Antibody Fv designs against spore coat protein Z

The target is spore coat protein Z from Bacillaceae, possibly a single domain of it: METCKSCACHYFKDAKKGISFLLILDGSNEPLSLGQTERPTELSFVCFKDNCCVTFSYLTAEREVQLVILNCEEIAVVIPLD

The starting Fv, with VH and VL each numbered sequentially: VH: QVQLVQSGAEVKKPGSSVKVSCKASGGNFGLFVMSWVRQAPGQGLEWMGWILPLDGTANYAQKFQGRVIITADESSNTAYMELNSLKSEDTAVYYCAKAAHRERGFYVIYSPSIFDIWGQGTMVTVSS VL: DIVLTQTPLSLPVSLGDQASISCRSSQSYLYSDGRSTVHWYLQKPGQSPKLLIYKVSNRASGVPDRFSGSGSGTDFTLKISRVEAEDLGVYFCSQQPNLSLLTFGAGTKLELK

Structure prediction before any mutation:
């Protein structure tokens, strides 16, 4: 089975570290929120791996850094931030 | 149920290198984030860096940038820390530690500063 | 450049005493909305550190309820309502504001009088 075929996967193969994004996952109409609020989480790109894993960092409301790893095949929309 | 077992004590000369291993049992090593923390005799804790074994991503404390290499071998469930150009002030107990994580269906969230499992420590002595 | 200042550095107690340990972060401007976090570890003599309290007030698995954490902004406190012999050791607080910066306090040694 061929993996990493989505537009999001292709996008992150060439993404630069430190660029920030909002993401919408498959099956959602809203940007991903990893906190307990409706506010979208701003995710900073860390790395992409050929196993379709994409790693981001973000800050909690308490300003502590966290990491999140996603399968890029589960990302429906990538929204770059300036 | 997750256990981290480190390699044995080492005595090294200044200018040499040391490579400490940390073998995980239990859990899914590919989903861990592993940190290395050292403690000089009678001193506090000093964070050195972390690695994500799944993709090999590592990040280092500025103090150790250029001298430390953190790696992982997913096939053996083992993380490694190599410290180069050893000096007497590098004499310390070196710990590996696993960050807390949560699996949320489509993603895994890590708290890199919350070390929920620690290895037993490896004493590295640097003396002439 | 973050410093976590723990007070006291040494805390002599009798068994059964209440104990209180403070951790102050130098990172005040990054917490202007009053939200912040700290984690606590206990290192018993001859042992590795072990997670005690995470995210200010949450007890790690197996930690007795005589341990409590509180605080906000730059000031955090760990309390032990009744010290037992197994609680002796060095307590460290920690913070990580970014991927390349994780800081521990210098430690507070809880010891018998």
């Amino acid at each position: 089975m061929e993996t990493c075929k989505s537009c999001a996967c292709h996008y992150f193969k060439d993404a630069k570290k430190g660029i920030s994004f909002l993401l919408i996952l498959d099956g959602s109409n809203e940007p991903l929120s990893l906190g307990q609020t409706e506010r979208p989480t701003e995710l900073s790109f860390v790395c992409f791996k050929d196993n379709c894993c994409v790693t981001f960092s973000y800050l909690t409301a308490e300003r502590e850094v966290q990491l999140v790893i996603l399968n890029c095949e589960e990302i429906a929309v990538v929204i770059p931030l300036d | 149920q997750v256990q981290l077992v480190q390699s044995g004590a080492e005595v090294k000369k200044p200018g040499s290198s040391v490579k400490v291993s940390c073998k995980a049992s239990g859990g899914n090593f590919g989903l861990f984030v592993m940190s290395w923390v050292r403690q000089a005799p009678g001193q506090g804790l000093e964070w050195m860096g972390w690695i994500l074994p799944l993709d090999g991503t590592a990040n280092y404390a500025q103090k150790f940038q250029g001298r430390v290499i953190i790696t992982a071998d997913e096939s053996s469930n083992t993380a490694y820390m190599e410290l180069n150009s050893l000096k007497s002030e590098d004499t310390a107990v070196y710990y590996c530690a696993k960050a807390a994580h949560r699996e949320r269906g489509f993603y895994v969230i890590y708290s890199p500063s919350i070390f929920d499992i620690w290895g037993q420590g490896t004493m590295v002595t640097v003396s002439s | 450049d973050i410093v976590l200042t723990q007070t006291p550095l040494s805390l002599p107690v009798s068994l059964g005493d209440q104990a209180s340990i403070s951790c102050r972060s130098s990172q005040s401007y990054l917490y202007s909305d009053g939200r912040s976090t700290v984690h606590w570890y206990l290192q018993k003599p001859g042992q590795s550190p072990k997670l005690l309290i995470y995210k200010v007030s949450n007890r790690a698995s197996g930690v007795p309820d005589r341990f409590s954490g509180s605080g906000s902004g730059t000031d955090f406190t760990l309390k032990i309502s009744r010290v037992e012999a197994e609680d002796l050791g060095v307590y460290f607080c920690s913070q990580q504001p970014n991927l390349s910066l994780l800081t521990f306090g210098a430690g507070t040694k809880l010891e018998l009088k």

All structures and binding effects here are computed estimates, and it would take experiments to confirm them.

1. VL S36D with VL N98S is predicted to yield a looser binder than the reference, meaning the best design so far, here the starting Fv. Before and after, position 36 in CDR-L1 only grazes target Glu62, and position 98 in CDR-L3 only grazes target Val65. VL Arg35, however, stops packing against Glu62. An aspartate beside that glutamate could be repelled, though the cost cannot be assigned to either swap.

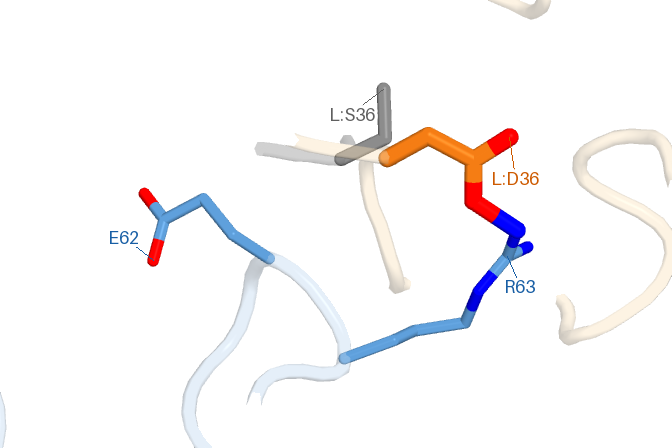
VL S36D near target Glu62 and Arg63, with the old side chain in gray, the new one in orange and target residues in blue. Only one of the repeated predictions is pictured each time, with dashes for its possible hydrogen bonds; the discussion ignores those that don't recur across predictions.

2. Once VH L52K and VH T57S are made, the binder is expected to grip about as tightly as the reference. In CDR-H2, Leu52 packs against target Ile69 and Thr57 against target Cys47. The lysine merely brushes Cys47 and Leu67, and the smaller serine keeps only a light touch on Cys47. These packing contacts seem dispensable, but nothing is gained, so the reference stands.

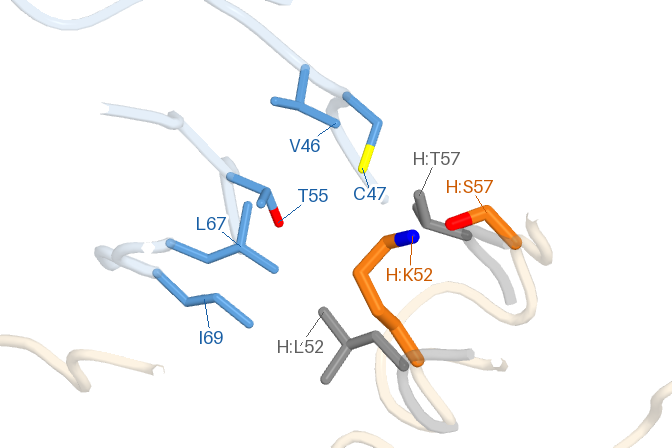
VH L52K and T57S beside target Cys47, Thr55, Leu67 and Ile69.

3. In the variant with VL L30Y and VL Y31R, predicted binding is about as strong as in the reference. Leu30 in CDR-L1 packs against target Arg63, which the replacement tyrosine only skims. Tyr31 has a slight contact with the same arginine, whereas Arg31 settles on nothing in the target. Close packing on Arg63 apparently contributes little here, and neither swap is kept.

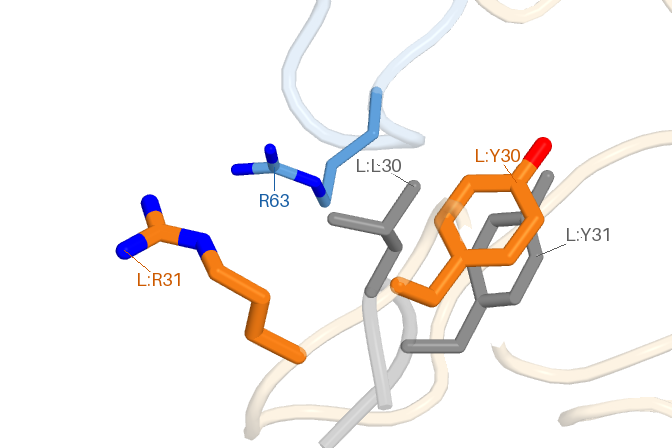
VL L30Y and Y31R near target Arg63, with the old binder laid onto the new pose.

4. Against the target, the variant with VL K55S and VL P97Y is predicted to perform on par with the reference. Lys55 in CDR-L2 grazes target Gln66, while the serine makes a hydrogen bond to Glu64. Pro97 in CDR-L3 lightly touches target Leu59, Arg63 and Val65, and the tyrosine retains only the touch on Val65. VL Arg35 also gains a hydrogen bond to the backbone of target Ala61. The new bonds bring no net benefit, perhaps because they merely replace bonds to water, and the reference stays.

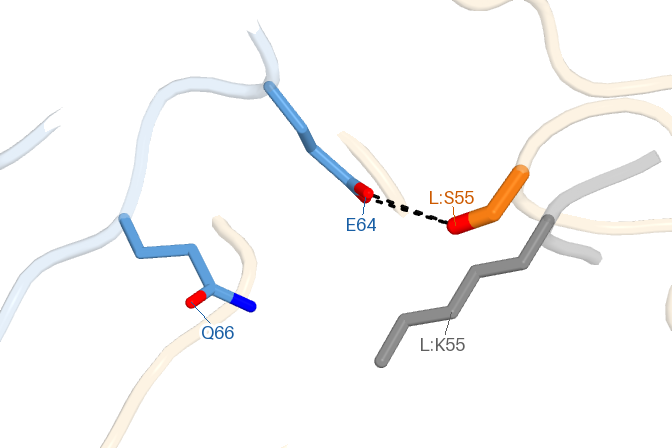
VL K55S with target Glu64 and Gln66.

5. VH Y107R and VH P112D, applied together, yield a far looser binder in the prediction. In the reference, Tyr107 of CDR-H3 lies against a hydrophobic patch of target Leu25, Leu32, Leu34, Val68 and Leu70, and Pro112 packs on Gln66 and Leu67. The variant cannot be placed reliably on the target, so its contacts are unknown. Putting charges at two packing sites is plausibly costly, and losing the proline may also loosen the loop.

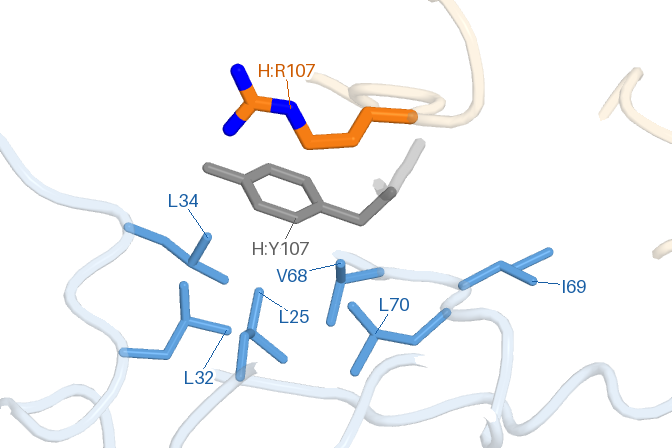
VH Y107R among target Leu25, Leu32, Leu34, Val68 and Leu70, with the variant laid onto the earlier design's pose.

6. With VH L54V and VL P97F in place, the modelled grip is about as tight as that of the reference. Leu54 in CDR-H2 packs on target Cys53 and Ile69, while the shorter valine just reaches Asn51 and Ile69. Phe97, like the earlier tyrosine, only brushes target Val65. Elsewhere, VH Ile109 gains packing on target Leu34 and VL Arg35 on Arg63, which may offset the loss. The swaps are not carried forward.

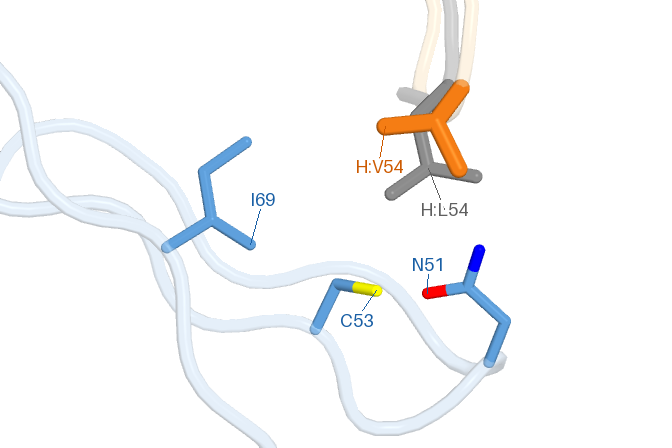
VH L54V near target Asn51, Cys53 and Ile69.

7. In the variant with VH L54Y and VL S36H, the computed association is as strong as in the reference. Tyr54 preserves the leucine's packing on target Cys53 and Ile69 and adds a hydrogen bond to Thr55. His36 grazes target Glu62, as the serine does, and also Arg63. Position 54 thus seems to accept both smaller and larger uncharged side chains without rewarding either, and the reference is unchanged.

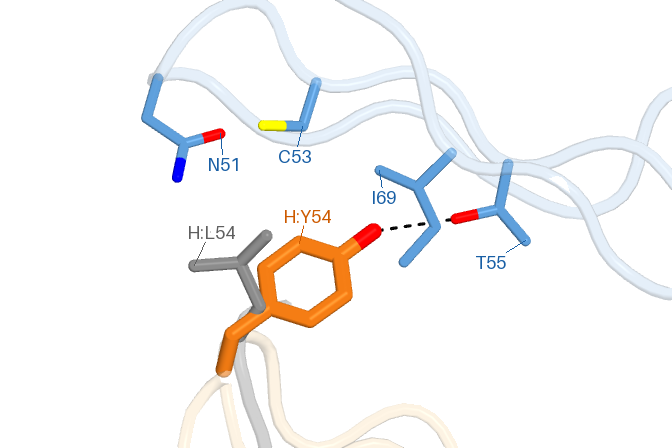
VH L54Y against target Cys53, Thr55 and Ile69.

8. The variant carrying VL R35P and VL T37L is expected to perform on par with the reference. Arg35 in CDR-L1 packs on target Ala61 and Glu62, whereas the proline makes only glancing contact with Glu62 and Arg63. Thr37 packs on both Glu62 and Glu64, and the leucine on Glu62 alone. Even a positive charge beside this acidic stretch appears expendable. Neither swap is retained.

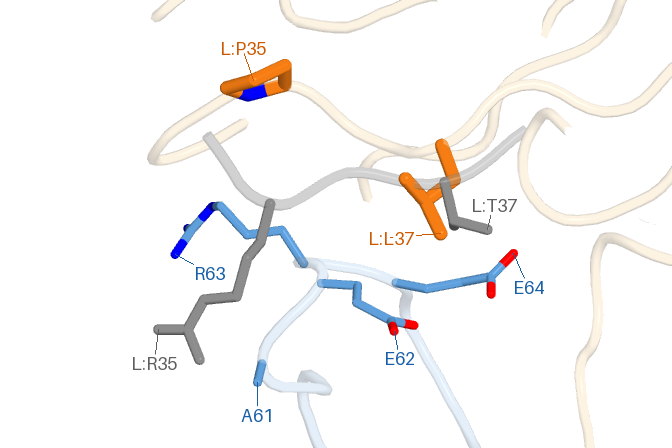
VL T37L and R35P along target Ala61, Glu62, Arg63 and Glu64.

9. VL T37L, now combined with VL N98T, yields a binder predicted to be looser than the reference. This time Leu37 keeps the threonine's packing on target Glu64 and gives up Glu62. Thr98 grazes target Val65 just as the asparagine does. Leucine is a poor chemical partner for glutamates, but it is tolerated in design 8, and these small contact changes do not explain the decline.

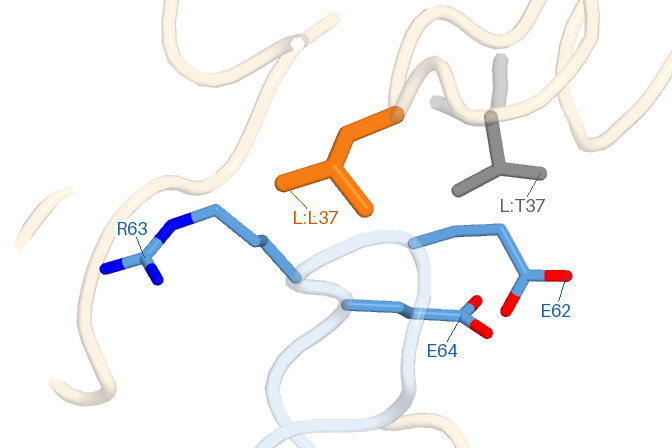
VL T37L beside target Glu62, Arg63 and Glu64.

10. Once VH Y107R and VL N98S are made, the binder is predicted to grip more loosely than the reference. Of the target's hydrophobic patch under Tyr107, the arginine packs only on Leu70. Ser98 still skims target Val65, while VL Thr37 gains a main-chain hydrogen bond with Glu62 and VL Arg35 loses its packing there. A flexible, charged side chain probably covers the patch less well than an aromatic ring. That fits design 5, although N98S also appears in the weaker design 1 and may share the cost.

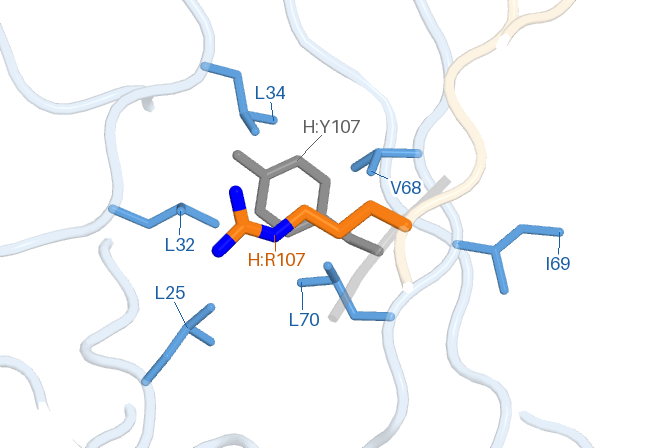
VH Y107R at target Leu25, Leu32, Leu34, Val68 and Leu70.

11. In the variant with VH V108T and VH Y110F, predicted binding is stronger than in the reference. These CDR-H3 residues pair with a target strand through main-chain hydrogen bonds, 108 with Ile69 and 110 with Leu67, and both bonds survive. Phe110 packs on Leu67 and Ile69 as the tyrosine does, and VL Arg35 loses its packing on target Glu62, so the contacts offer no clear reason for the gain. Removing a hydroxyl near nonpolar side chains may help, and threonine, β-branched like valine, suits an extended backbone. Both swaps go into the new reference.

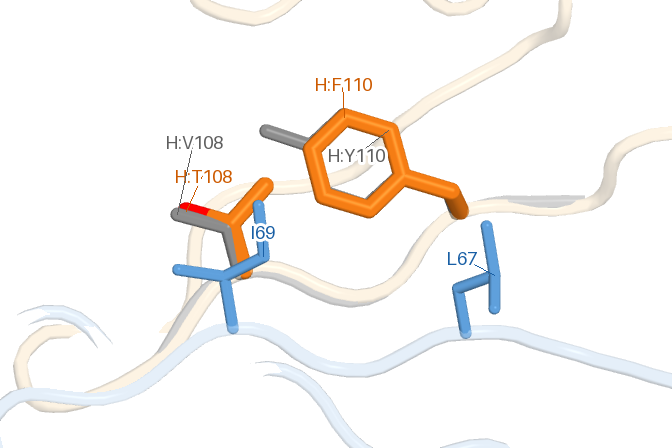
VH Y110F and V108T alongside target Leu67 and Ile69.

12. The variant with VH F106R and VL S36T is predicted to perform better than the reference. Phe106 in CDR-H3 simply packs against Glu74, on a target helix. Arg106 keeps that contact and adds a salt bridge to Glu74, a hydrogen bond to the backbone of Asp26 and packing on Leu25. Thr36, like the serine, only grazes target Glu62, though VL Arg35 regains its packing there. The arginine is the likelier contributor, since it complements an acid that phenylalanine can only lean on, but it is not tested alone. This design becomes the reference.

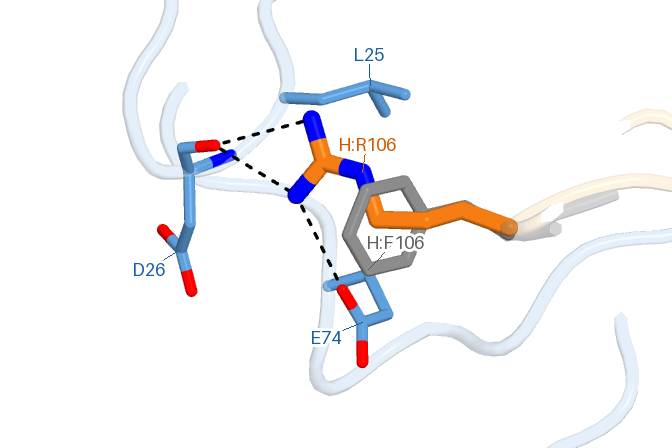
VH F106R with target Leu25, Asp26 and Glu74.

13. VH L54R with VL P97L is expected to yield a much looser binder than the reference. Arg54 keeps the leucine's packing on target Cys53 and Ile69 and its backbone hydrogen bond to Lys49, and adds hydrogen bonds to Thr55 and the Cys53 backbone. Leu97 retains only the proline's light touch on target Val65. Although CDR-H3 gains some packing, VH Ser113 and VL His39 both lose their hydrogen bonds to target Glu64, and VL Thr37 comes off Glu62. Losing the hold on Glu64 may outweigh the gains, and a positive charge near Lys49 could also hurt. Both positions tolerate other swaps, so the cause stays open.

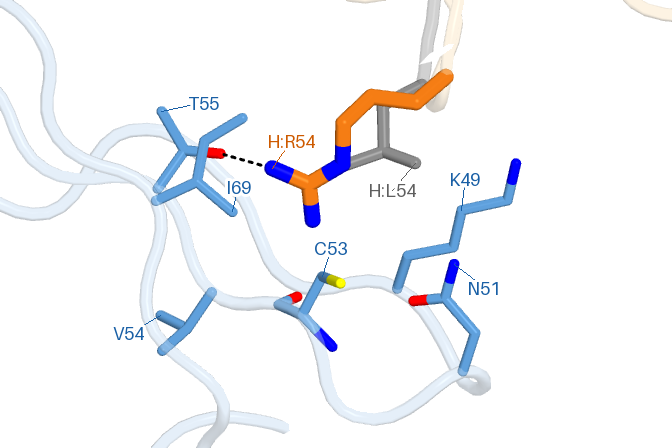
VH L54R near target Lys49, Cys53, Thr55 and Ile69.

14. Once VH T108L and VH I109Y are made, the modelled grip is far looser than that of the reference. Leu108 keeps the main-chain bond to target Ile69. Ile109 sits lightly against target Leu34, Tyr58 and the Gln66 to Val68 stretch, whereas Tyr109 packs firmly on Leu34, Tyr58 and Val68. VH Tyr107 and Pro112 also gain packing, but VH Leu52 and Leu54 come off target Ile69, and VH Arg106 off Leu25. The ring may wedge the binder into a poorer position, and losing β-branching at both sites may disfavor the strand.

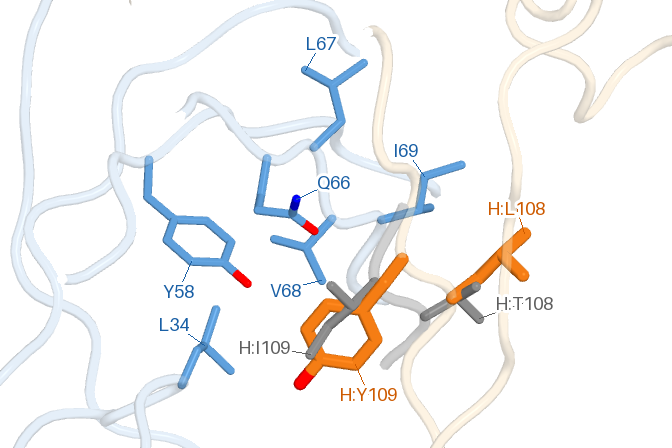
VH I109Y and T108L with target Leu34, Tyr58, Val68 and Ile69.

15. In the variant with VH R104Y and VL Q96M, the predicted interaction is stronger than in the reference. Position 104 in CDR-H3 has no stable target contact as either residue. Met96 in CDR-L3 keeps the glutamine's main-chain hydrogen bond and packing with target Val65, and VH Ile109 now packs on target Leu34 and Val68. Methionine is a more natural neighbor for valine than a polar amide, and Tyr104 might influence the loop's shape, but their effects cannot be separated. Both enter the new reference.

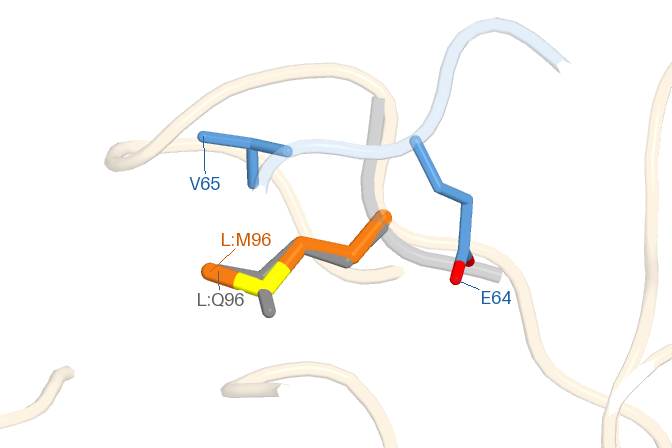
VL Q96M next to target Glu64 and Val65.

16. The variant with VH T57V and VL N98T is predicted to perform on par with the reference. Thr57 here brushes target Lys17, Val46 and Cys47, while the valine packs on Cys47. Thr98 again only grazes target Val65. VH Leu52 loses its packing on target Thr55 and VH Leu54 on Lys49, so CDR-H2 seems to trade one contact for others. The result also suggests that replacing Asn98 is not always costly. The reference stays.

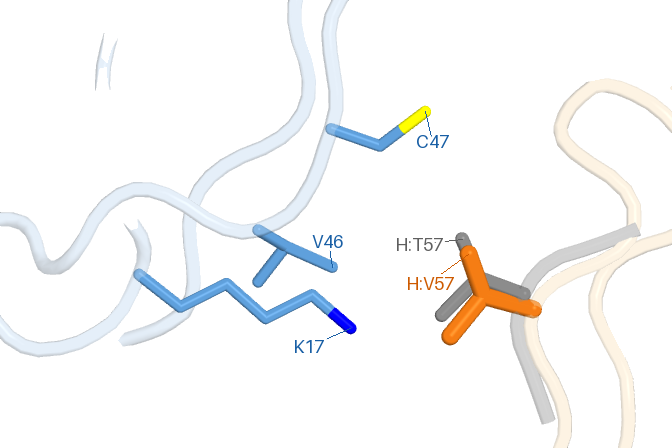
VH T57V near target Lys17, Val46 and Cys47.

17. VH D55V and VH I109W together yield a binder predicted to be far looser than the reference. Asp55 in CDR-H2 packs on target Cys47, and the valine adds Lys49 but removes a negative charge near that lysine. Trp109 extends the isoleucine's packing on target Leu34 and Val68 to Tyr58. VH Pro112 gains target Val65, while VH Leu52 loses Thr55 and VH Leu54 loses Lys49 and Cys53. As in design 14, a large ring at 109 coincides with CDR-H2 losing contacts, which suggests crowding, though each case includes a second swap.

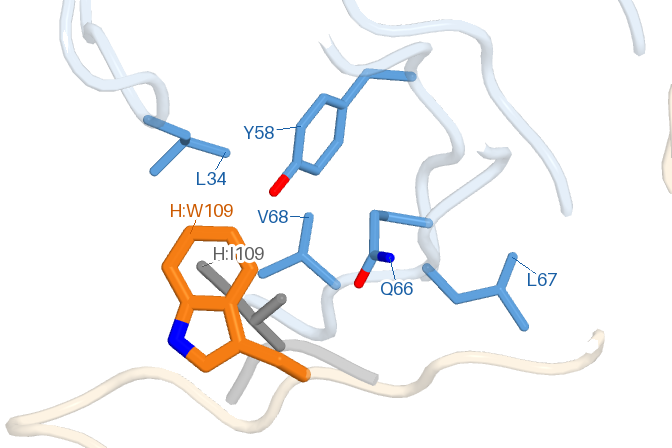
VH I109W among target Leu34, Tyr58, Gln66 and Val68.

The best overall is design 15, which carries VH R104Y, F106R, V108T and Y110F with VL S36T and Q96M. It is predicted to bind far better than the starting Fv, with a confidently modelled interface.

Its sequence is: VH: QVQLVQSGAEVKKPGSSVKVSCKASGGNFGLFVMSWVRQAPGQGLEWMGWILPLDGTANYAQKFQGRVIITADESSNTAYMELNSLKSEDTAVYYCAKAAHREYGRYTIFSPSIFDIWGQGTMVTVSS VL: DIVLTQTPLSLPVSLGDQASISCRSSQSYLYSDGRTTVHWYLQKPGQSPKLLIYKVSNRASGVPDRFSGSGSGTDFTLKISRVEAEDLGVYFCSQMPNLSLLTFGAGTKLELK

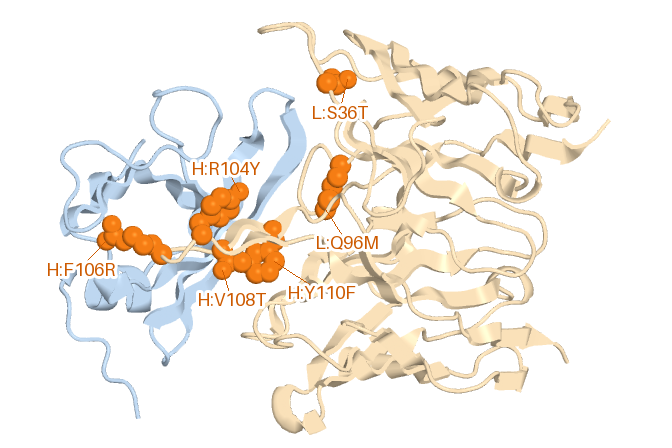
The final complex, with the target in pale blue, the binder in pale orange and the side chains that differ from the start as orange spheres.

The predictions favor a binder that pairs with the target strand from Val65 to Ile69, through the main chain of VL 96, VH 110 and VH 108. Nonpolar side chains suit this strand: VH Phe110 on Leu67 and Ile69, VH Trp50 and Pro112 on Leu67, and VL Met96 and Leu99 around Val65. The favored CDR-H3 also has a compact threonine at 108, a tyrosine at 107 over target Leu34, Val68 and Leu70, and an isoleucine at 109. The favored polar contacts are VH Arg106 with target Glu74 and the Asp26 backbone, VH Ser111 with Gln66, and VH Ser113 and VL His39 with Glu64.

Much of CDR-H2 and CDR-L1 tolerates change with little predicted reward. Bearing in mind that every swap is tested in a pair, the predictions argue against charges at VH 107 and 112, large aromatics at VH 109, arginine at VH 54 combined with leucine at VL 97, and perhaps an acid at VL 36. Extra local contacts do not appear to pay when they come at the expense of the hold on Glu64 or the seating of neighboring loops.